# Side-chain swaps in a nanobody against Acb1

The target is the anti-CBASS protein Acb1: MHKQQNNGTYAAVKFTAATLDMLQDMQRELQLFEPVPRDKLHSTICFSRVNIPYAAINESRFIGTTGELEIFEHNGKRALVLLLESDYLKERHKYSRILGATYDFDEYRPHITLAYDIGARAKPGYHTRGLPVEISHEYSEDLDLNWKP

The starting nanobody, numbered sequentially along its chain: QVQLVESGGGSVQAGGSLRLSCVASGDTFSLQIYGWFRQAPGKEREGVAALFDSEAVTYYADSVKGRFTVSLDNAKNTVYLQMNSLKPEDTALYYCAAQKRDRPRSISTSSFDYWGQGTQVTVSA

Predicted complex (target, then binder):
């Protein structure tokens, strides 16, 4: 008798150059010590513990606007995130859930992580709302959740 | 280049608790997954817990769910494994491991690039 394969699904978006420029300007204005690098900026749609047939949309589009800064605390880190006001991301997350994706948290809050840990620093008081957000594409990857080699 | 050094192992009676530590040094920003593995005498190495750093997601072997918790103290670059309600079958050499961001996310043993030398946990009845 053999163990069933455990694969999950990851899906996210990457941003256009113009949106990346805006995000990096924001990171500089916030004086982040070690900001998330340009090539790592993204927004997660789906991190599922079960594999789903997610069909990534490979086209550029505006998806909404920037929202407030927030601090997400978990695993000993205080991440600085930029919330996104995006019906597109919410609907794509819902699409993944309809396909059977799991989600570890109570609420899907579309966001971009600007810094993975700001330490003890207080949340910056910068006004960040209302800037347009454009993605270049969605992408998806398998997650290998099998302990075996 | 990353180095991992475990500590905190020891002997404890069944029902007890231990906290393992794993200090990471070097290019730790290059890492995407931290893992804990264990190997009992005469058995193959098995996965225990994994922490997906960017997504703050944890994954556990069925045998330890609800008893073990993996966490990260970023200020100390230290990964912890809190082990509660220990059983004799948890007796093993425990290894810390880490995976680089330059590959698909996988918790399989072969997908981890860096390994510590292990710390012994012994649980007596």
């Amino acid at each position: 008798m053999h163990k069933q394969q455990n694969n999950g699904t990851y899906a996210a978006v990457k941003f256009t150059a113009a949106t990346l420029d805006m995000l990096q300007d924001m990171q500089r204005e916030l004086q982040l010590f070690e900001p998330v690098p340009r090539d790592k900026l993204h927004s997660t749609i789906c991190f599922s513990r079960v594999n789903i047939p997610y069909a990534a949309i490979n086209e550029s589009r505006f998806i909404g606007t920037t929202g407030e800064l927030e601090i997400f605390e978990h695993n000993g880190k205080r991440a600085l995130v930029l919330l996104l006001e995006s019906d597109y991301l919410k609907e794509r997350h819902k699409y993944s859930r309809i396909l059977g994706a799991t989600y570890d948290f109570d609420e899907y809050r579309p966001h971009i992580t600007l810094a993975y840990d700001i330490g003890a620093r207080a949340k910056p008081g910068y006004h960040t709302r209302g800037l347009p957000v454009e993605i270049s594409h969605e992408y998806s990857e398998d997650l290998d959740l099998n302990w075996k080699p | 280049q990353v180095q991992l050094v475990e500590s905190g192992g020891g002997s404890v009676q069944a029902g007890g608790s231990l906290r393992l530590s794993c200090v990471a040094s070097g290019d730790t920003f290059s890492l995407q997954i931290y893992g804990w593995f264990r190997q009992a005498p005469g058995k193959e190495r098995e996965g225990v817990a994994a922490l997906f750093d960017s997504e703050a997601v944890t994954y556990y072997a069925d045998s330890v769910k609800g008893r073990f918790t993996v966490s990260l103290d970023n200020a100390k670059n230290t990964v912890y494994l809190q082990m509660n309600s220990l059983k004799p079958e948890d007796t093993a050499l425990y290894y810390c491991a880490a995976q680089k961001r330059d590959r698909p996310r996988s918790i399989s043993t072969s997908s981890f690039d860096y390994w510590g030398q292990g710390t012994q946990v012994t649980v007596s009845a």

Every structure and outcome here is a model's prediction, not a laboratory measurement.

1. Does Ser54Glu raise predicted binding? The nanobody's Ser54, in the CDR2 loop, only grazes target Tyr116. The swap does raise it, and this design becomes the current lead. Glu54 hydrogen-bonds to target His42, probably helped by its longer reach, while binder Pro104 settles against target Glu141.

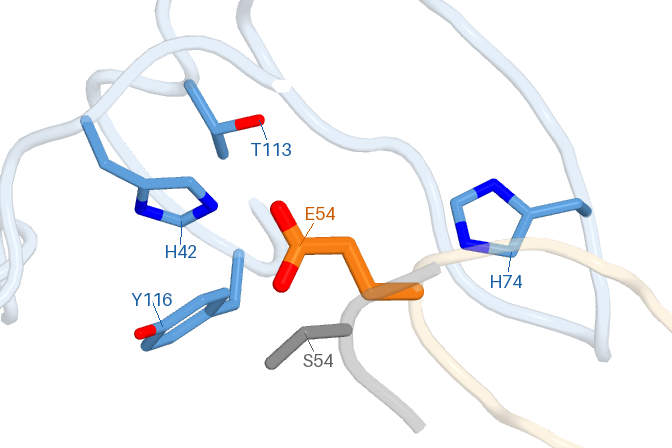
Ser54Glu, with the old side chain gray, the new one orange, and target His42, His74, Thr113 and Tyr116 blue. The close-ups each come from a single predicted structure, whose polar contacts are dashed; the description keeps to bonds found in a majority of the models.

2. Does Ile107Leu/Ser108Ala compromise binding? These CDR3 residues form backbone hydrogen bonds with target Asp144 and Asn146 respectively, and the isoleucine lies along target Leu145 to Trp147. No, predicted binding is intact, though the current lead stays. Leu107 keeps its backbone bond. Ala108 loses its own but touches target Lys148, and new bonds from binder Thr109 to that lysine may compensate.

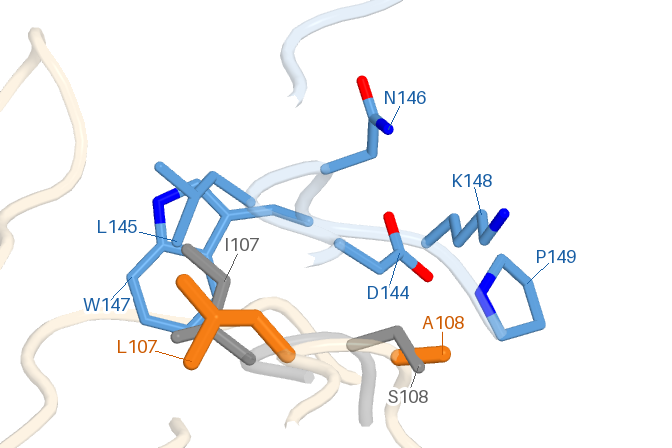
Ile107Leu/Ser108Ala beside target Asp144 through Pro149.

3. Would Ser106Lys be worth keeping? In CDR3, Ser106 touches target Asp144 and hydrogen-bonds to it. No, modelled binding declines. Lysine still touches the aspartate, but loses the hydrogen bond and forms no salt bridge. A small hydroxyl apparently suits this spot better than a long side chain, even one of complementary charge.

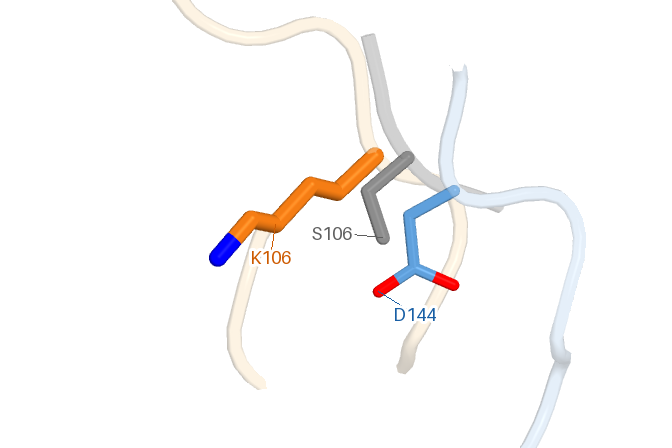
Ser106Lys beside target Asp144.

4. Would Tyr59Phe/Arg101Met make a poorer binder? Tyr59 in CDR2 hydrogen-bonds to target Asn6 and rests on Leu145 and Trp147. Arg101 in CDR3 touches target Tyr116, bonds through its backbone to Lys40 and sits near the like-charged Lys77. No, it is predicted to be about as good, and neither swap is kept. Phe59 contacts target Arg49 and Leu145, and Met101 retains target Tyr116, suggesting that the tyrosine's hydroxyl is dispensable.

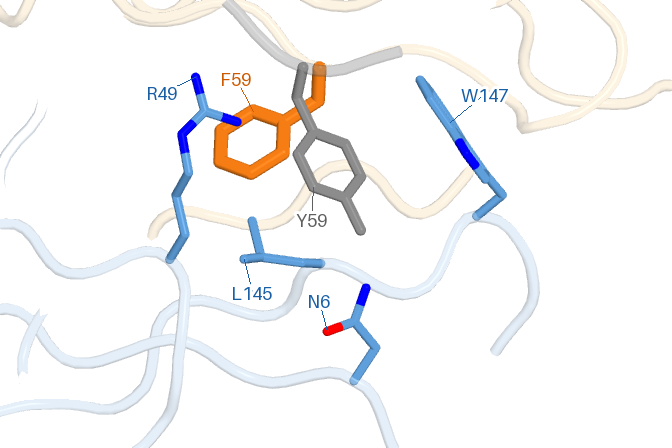
Tyr59Phe with target Asn6, Arg49, Leu145 and Trp147.

5. Can Ala56Gly go in without a loss of binding? Ala56 in CDR2 leans on target His74. Yes, binding is expected to hold steady, which leaves the current lead in place. Glycine only brushes the target, while binder Val57 picks up target Phe105. The alanine's methyl group seems to add little.

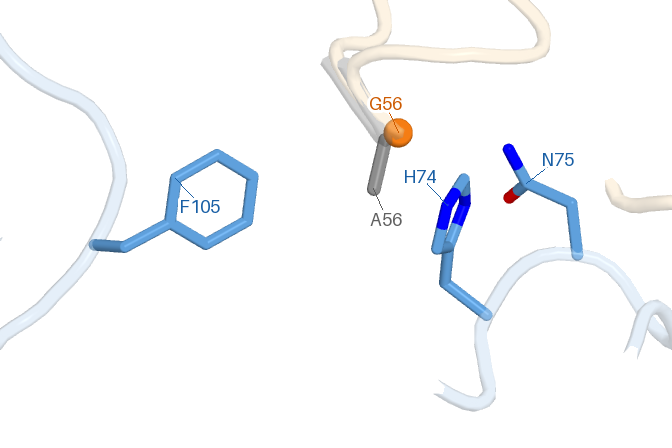
Ala56Gly with target His74, Asn75 and Phe105.

6. Does Phe29Ser raise binding? Phe29 in CDR1 lies against target Glu34. It doesn't; predicted binding is flat, and the swap is dropped. Serine hardly reaches the target, though binder Asn74 gains hydrogen bonds to target Gly76. An aromatic ring against a charged loop residue may have little to offer.

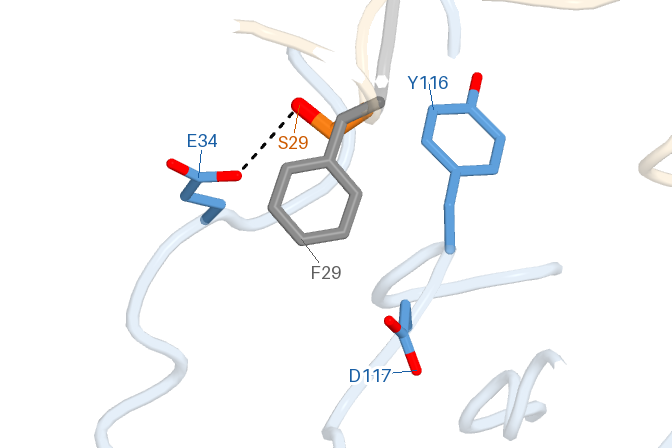
Phe29Ser with target Glu34, Tyr116 and Asp117.

7. Does Phe52Tyr/Val57Ala/Ser108Arg compromise binding? In CDR2, Phe52 contacts target Phe47 and Leu145, and Val57 contacts target Phe47 and Asp104. Ser108 pairs with the backbone of target Asn146. Yes, predicted binding suffers badly. Tyr52 keeps both partners, Ala57 loses target Asp104, and Arg108 adds contacts, including a salt bridge to target Asp144. Burying a hydroxyl, thinning the packing or crowding in an arginine could each be costly, but the trial cannot separate them.

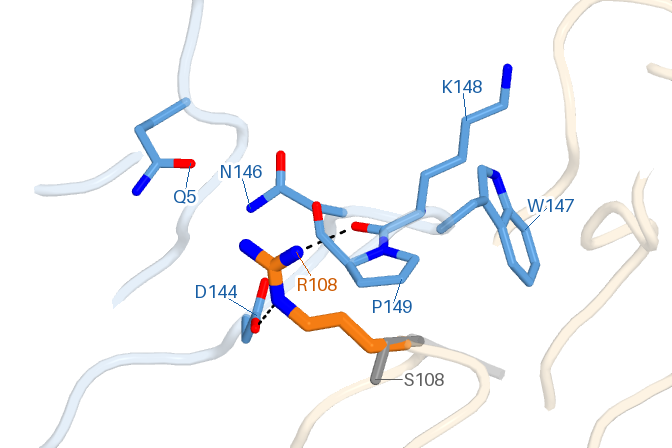
Ser108Arg with target residues including Asp144, Asn146, Lys148 and Pro149.

8. Would Ala56Gly/Gln99Leu be worth adopting? Ala56 touches target His74, while Gln99 in CDR3 has no lasting target contact. Not especially; computed binding barely changes, and the current lead stands. Gly56 again skims the surface, and Leu99 finds no steady partner, which probably explains the lack of effect.

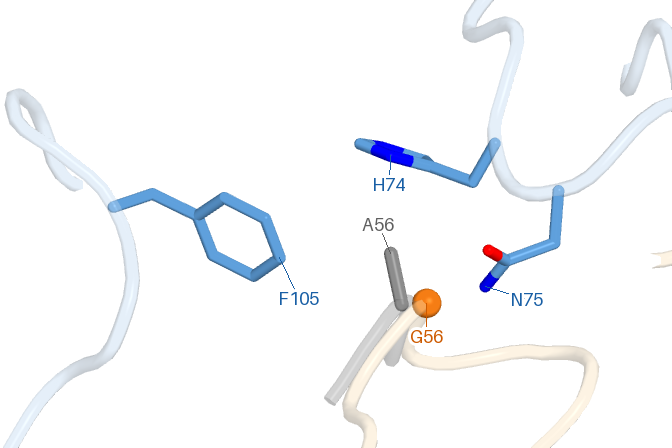
Ala56Gly near target His74, Asn75 and Phe105.

9. Would Tyr59Arg make a poorer binder? This is the tyrosine that bonds to target Asn6 and covers Leu145 and Trp147. Yes, the prediction is poorer. Arg59 still reaches both hydrophobic residues, but brings a positive charge close to target Arg49, and binder Phe37 loses target Trp147. Repulsion and the missing ring are plausible causes, since neutral, aromatic phenylalanine is tolerated here.

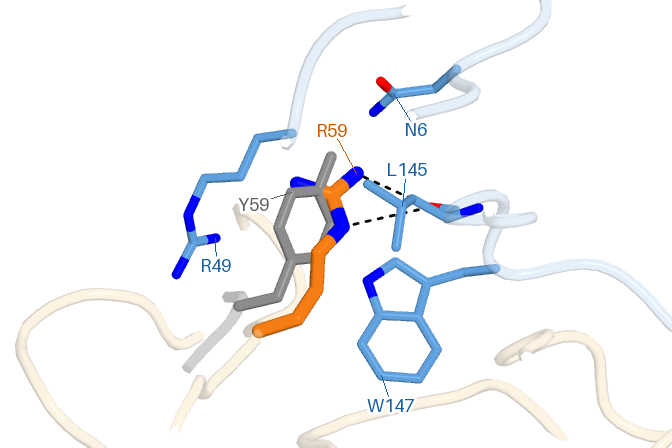
Tyr59Arg with target Asn6, Arg49, Leu145 and Trp147.

10. Can Phe29Leu/Asp53Trp/Val57Ile go in without costing binding? Phe29 touches target Glu34, Asp53 in CDR2 forms a salt bridge with target Lys77, and Val57 meets target Phe47 and Asp104. Yes, binding is expected to improve, and all three join the current lead. Leu29 keeps its contact, Trp53 lies against target Lys77 and Tyr116 with a backbone bond to the lysine, and Ile57 extends to target Phe105. Broader nonpolar packing may outweigh losing both the salt bridge and binder Glu54's bond to target His42, though no single swap can claim the gain.

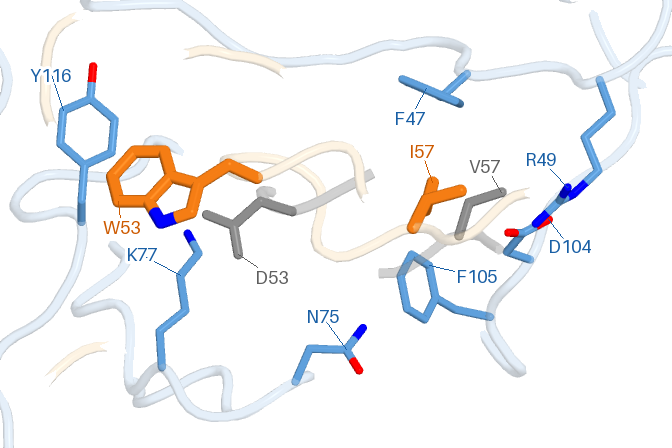
Asp53Trp/Val57Ile with target residues including Phe47, Lys77, Asp104, Phe105 and Tyr116.

11. Does Phe52Leu raise binding? Phe52 spans target Phe47 and Leu145. It doesn't; predicted binding falls sharply. Leucine reaches only Phe47, binder Ile57 loses target Phe105, and binder Tyr59 and Ala61 lose target Trp147. The broad ring seems to support the surrounding hydrophobic cluster in a way leucine cannot.

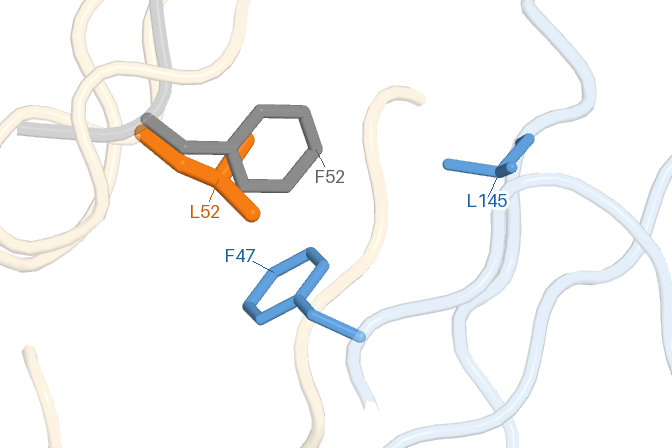
Phe52Leu with target Phe47 and Leu145.

12. Does Thr58Ile/Arg105Ser compromise binding? Thr58 in CDR2 bonds through its backbone to target Arg49. Arg105 in CDR3 lies across target Tyr10 and Leu143, forms a salt bridge with Glu141 and pairs with the backbone of Asp144. Yes, modelled binding weakens. Both backbone bonds survive, but serine offers neither the packing nor the salt bridge, making the arginine's loss the likelier cause.

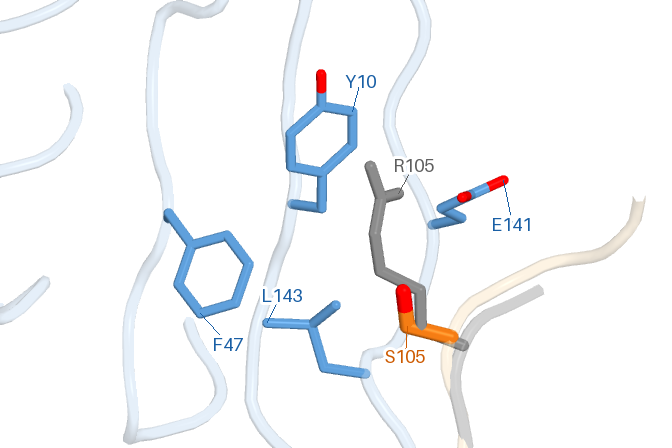
Arg105Ser with target Tyr10, Phe47, Glu141 and Leu143.

13. Would Thr58Val/Tyr59Leu/Ser106Gly be worth keeping? Thr58 bonds to target Arg49, Tyr59 covers target Leu145 and Trp147, and Ser106 bonds to target Asp144. No, predicted binding declines steeply. Val58 and Gly106 lose those hydrogen bonds, and Leu59 touches target Arg49 and Trp147 but not Leu145. Binder Phe52 also loses target Leu145, and binder Phe37 loses target Trp147. Several losses probably add up.

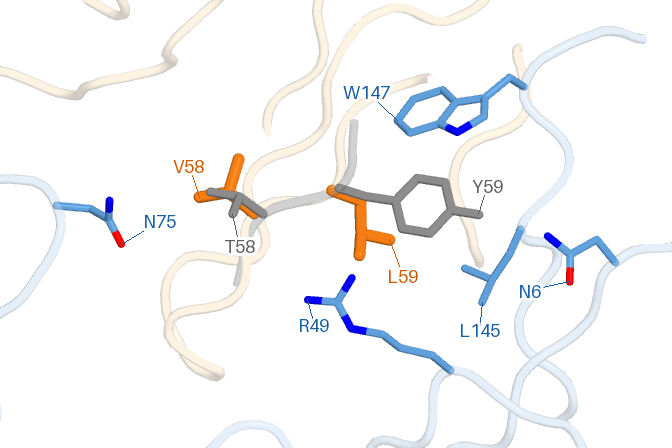
Thr58Val/Tyr59Leu with target Asn6, Arg49, Asn75, Leu145 and Trp147.

14. Would Ala56Gly/Arg101Ser make a poorer binder? In the current lead, Ala56 touches target His74 and bonds through its backbone to Asn75, while Arg101 hydrogen-bonds to target Tyr116. No, the model predicts a better one, and both swaps are kept. Gly56 makes only glancing contact, while Ser101 bonds to target Lys40 through both backbone and side chain. A small, neutral hydroxyl plausibly suits that lysine better than another positive charge. Ala56Gly alone changes little in trial 5, which points to the serine, although the background differs.

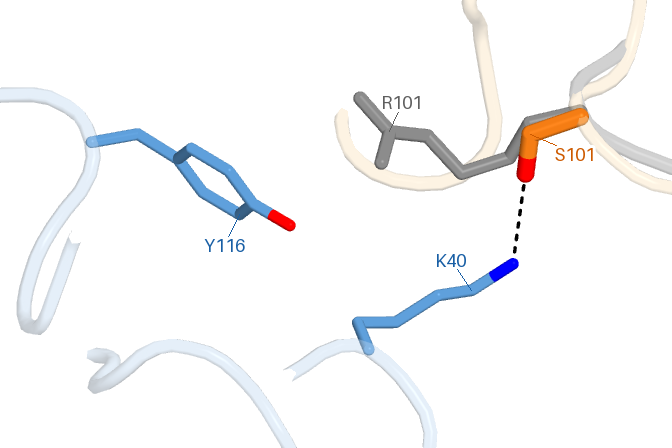
Arg101Ser with target Lys40 and Tyr116.

15. Can Arg105Asn/Ile107Val/Ser108Met go in without a loss of binding? These CDR3 residues pair with the backbone of target Asp144 and Asn146. Arg105 also engages target Tyr10, Phe47, Glu141 and Leu143, and Ile107 lines target Leu145 to Trp147. No, binding is expected to drop heavily. Asn105 and Val107 scarcely reach the target, and Met108 merely rests on target Asp144. The salt bridge and their backbone pairing vanish, suggesting that this stretch of the loop loosens.

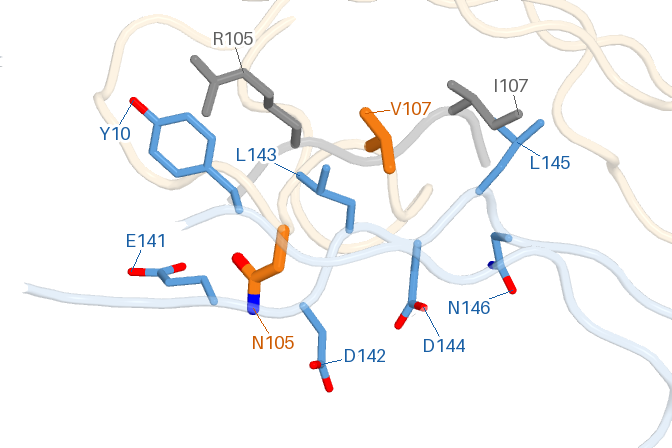
Arg105Asn/Ile107Val with target Tyr10 and Glu141 through Asn146.

The best design overall carries Phe29Leu/Asp53Trp/Ser54Glu/Ala56Gly/Val57Ile/Arg101Ser. It is predicted to bind far better than the starting nanobody, with a confidently modelled interface.

Its sequence: QVQLVESGGGSVQAGGSLRLSCVASGDTLSLQIYGWFRQAPGKEREGVAALFWEEGITYYADSVKGRFTVSLDNAKNTVYLQMNSLKPEDTALYYCAAQKSDRPRSISTSSFDYWGQGTQVTVSA

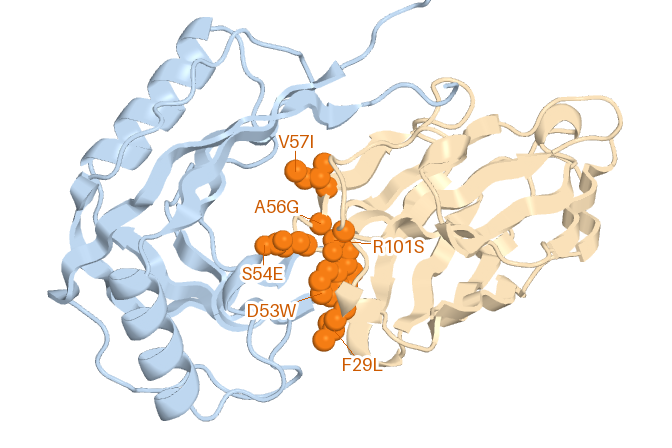
The final complex, with Acb1 pale blue, the nanobody pale orange and side chains that differ from the start as orange spheres.

What does Acb1 want from a binder? The predictions favor a CDR3 whose backbone pairs with target Asp144 to Trp147. That loop does best with arginine at 105 reaching target Glu141, a small hydroxyl at 106 for target Asp144, and isoleucine or leucine at 107. In CDR2, they favor phenylalanine at 52 and an aromatic ring at 59, over the hydrophobic patch of target Phe47, Leu145 and Trp147.

Around this core, predicted gains come with binder Glu54 and, as parts of combined swaps, larger nonpolar side chains at 53 and 57 and a serine at 101 facing target Lys40. Binder positions 29 and 56 appear forgiving. The predictions discourage trading the ring at 52 for leucine, placing positive charge at 59 or 106, and shortening Arg105.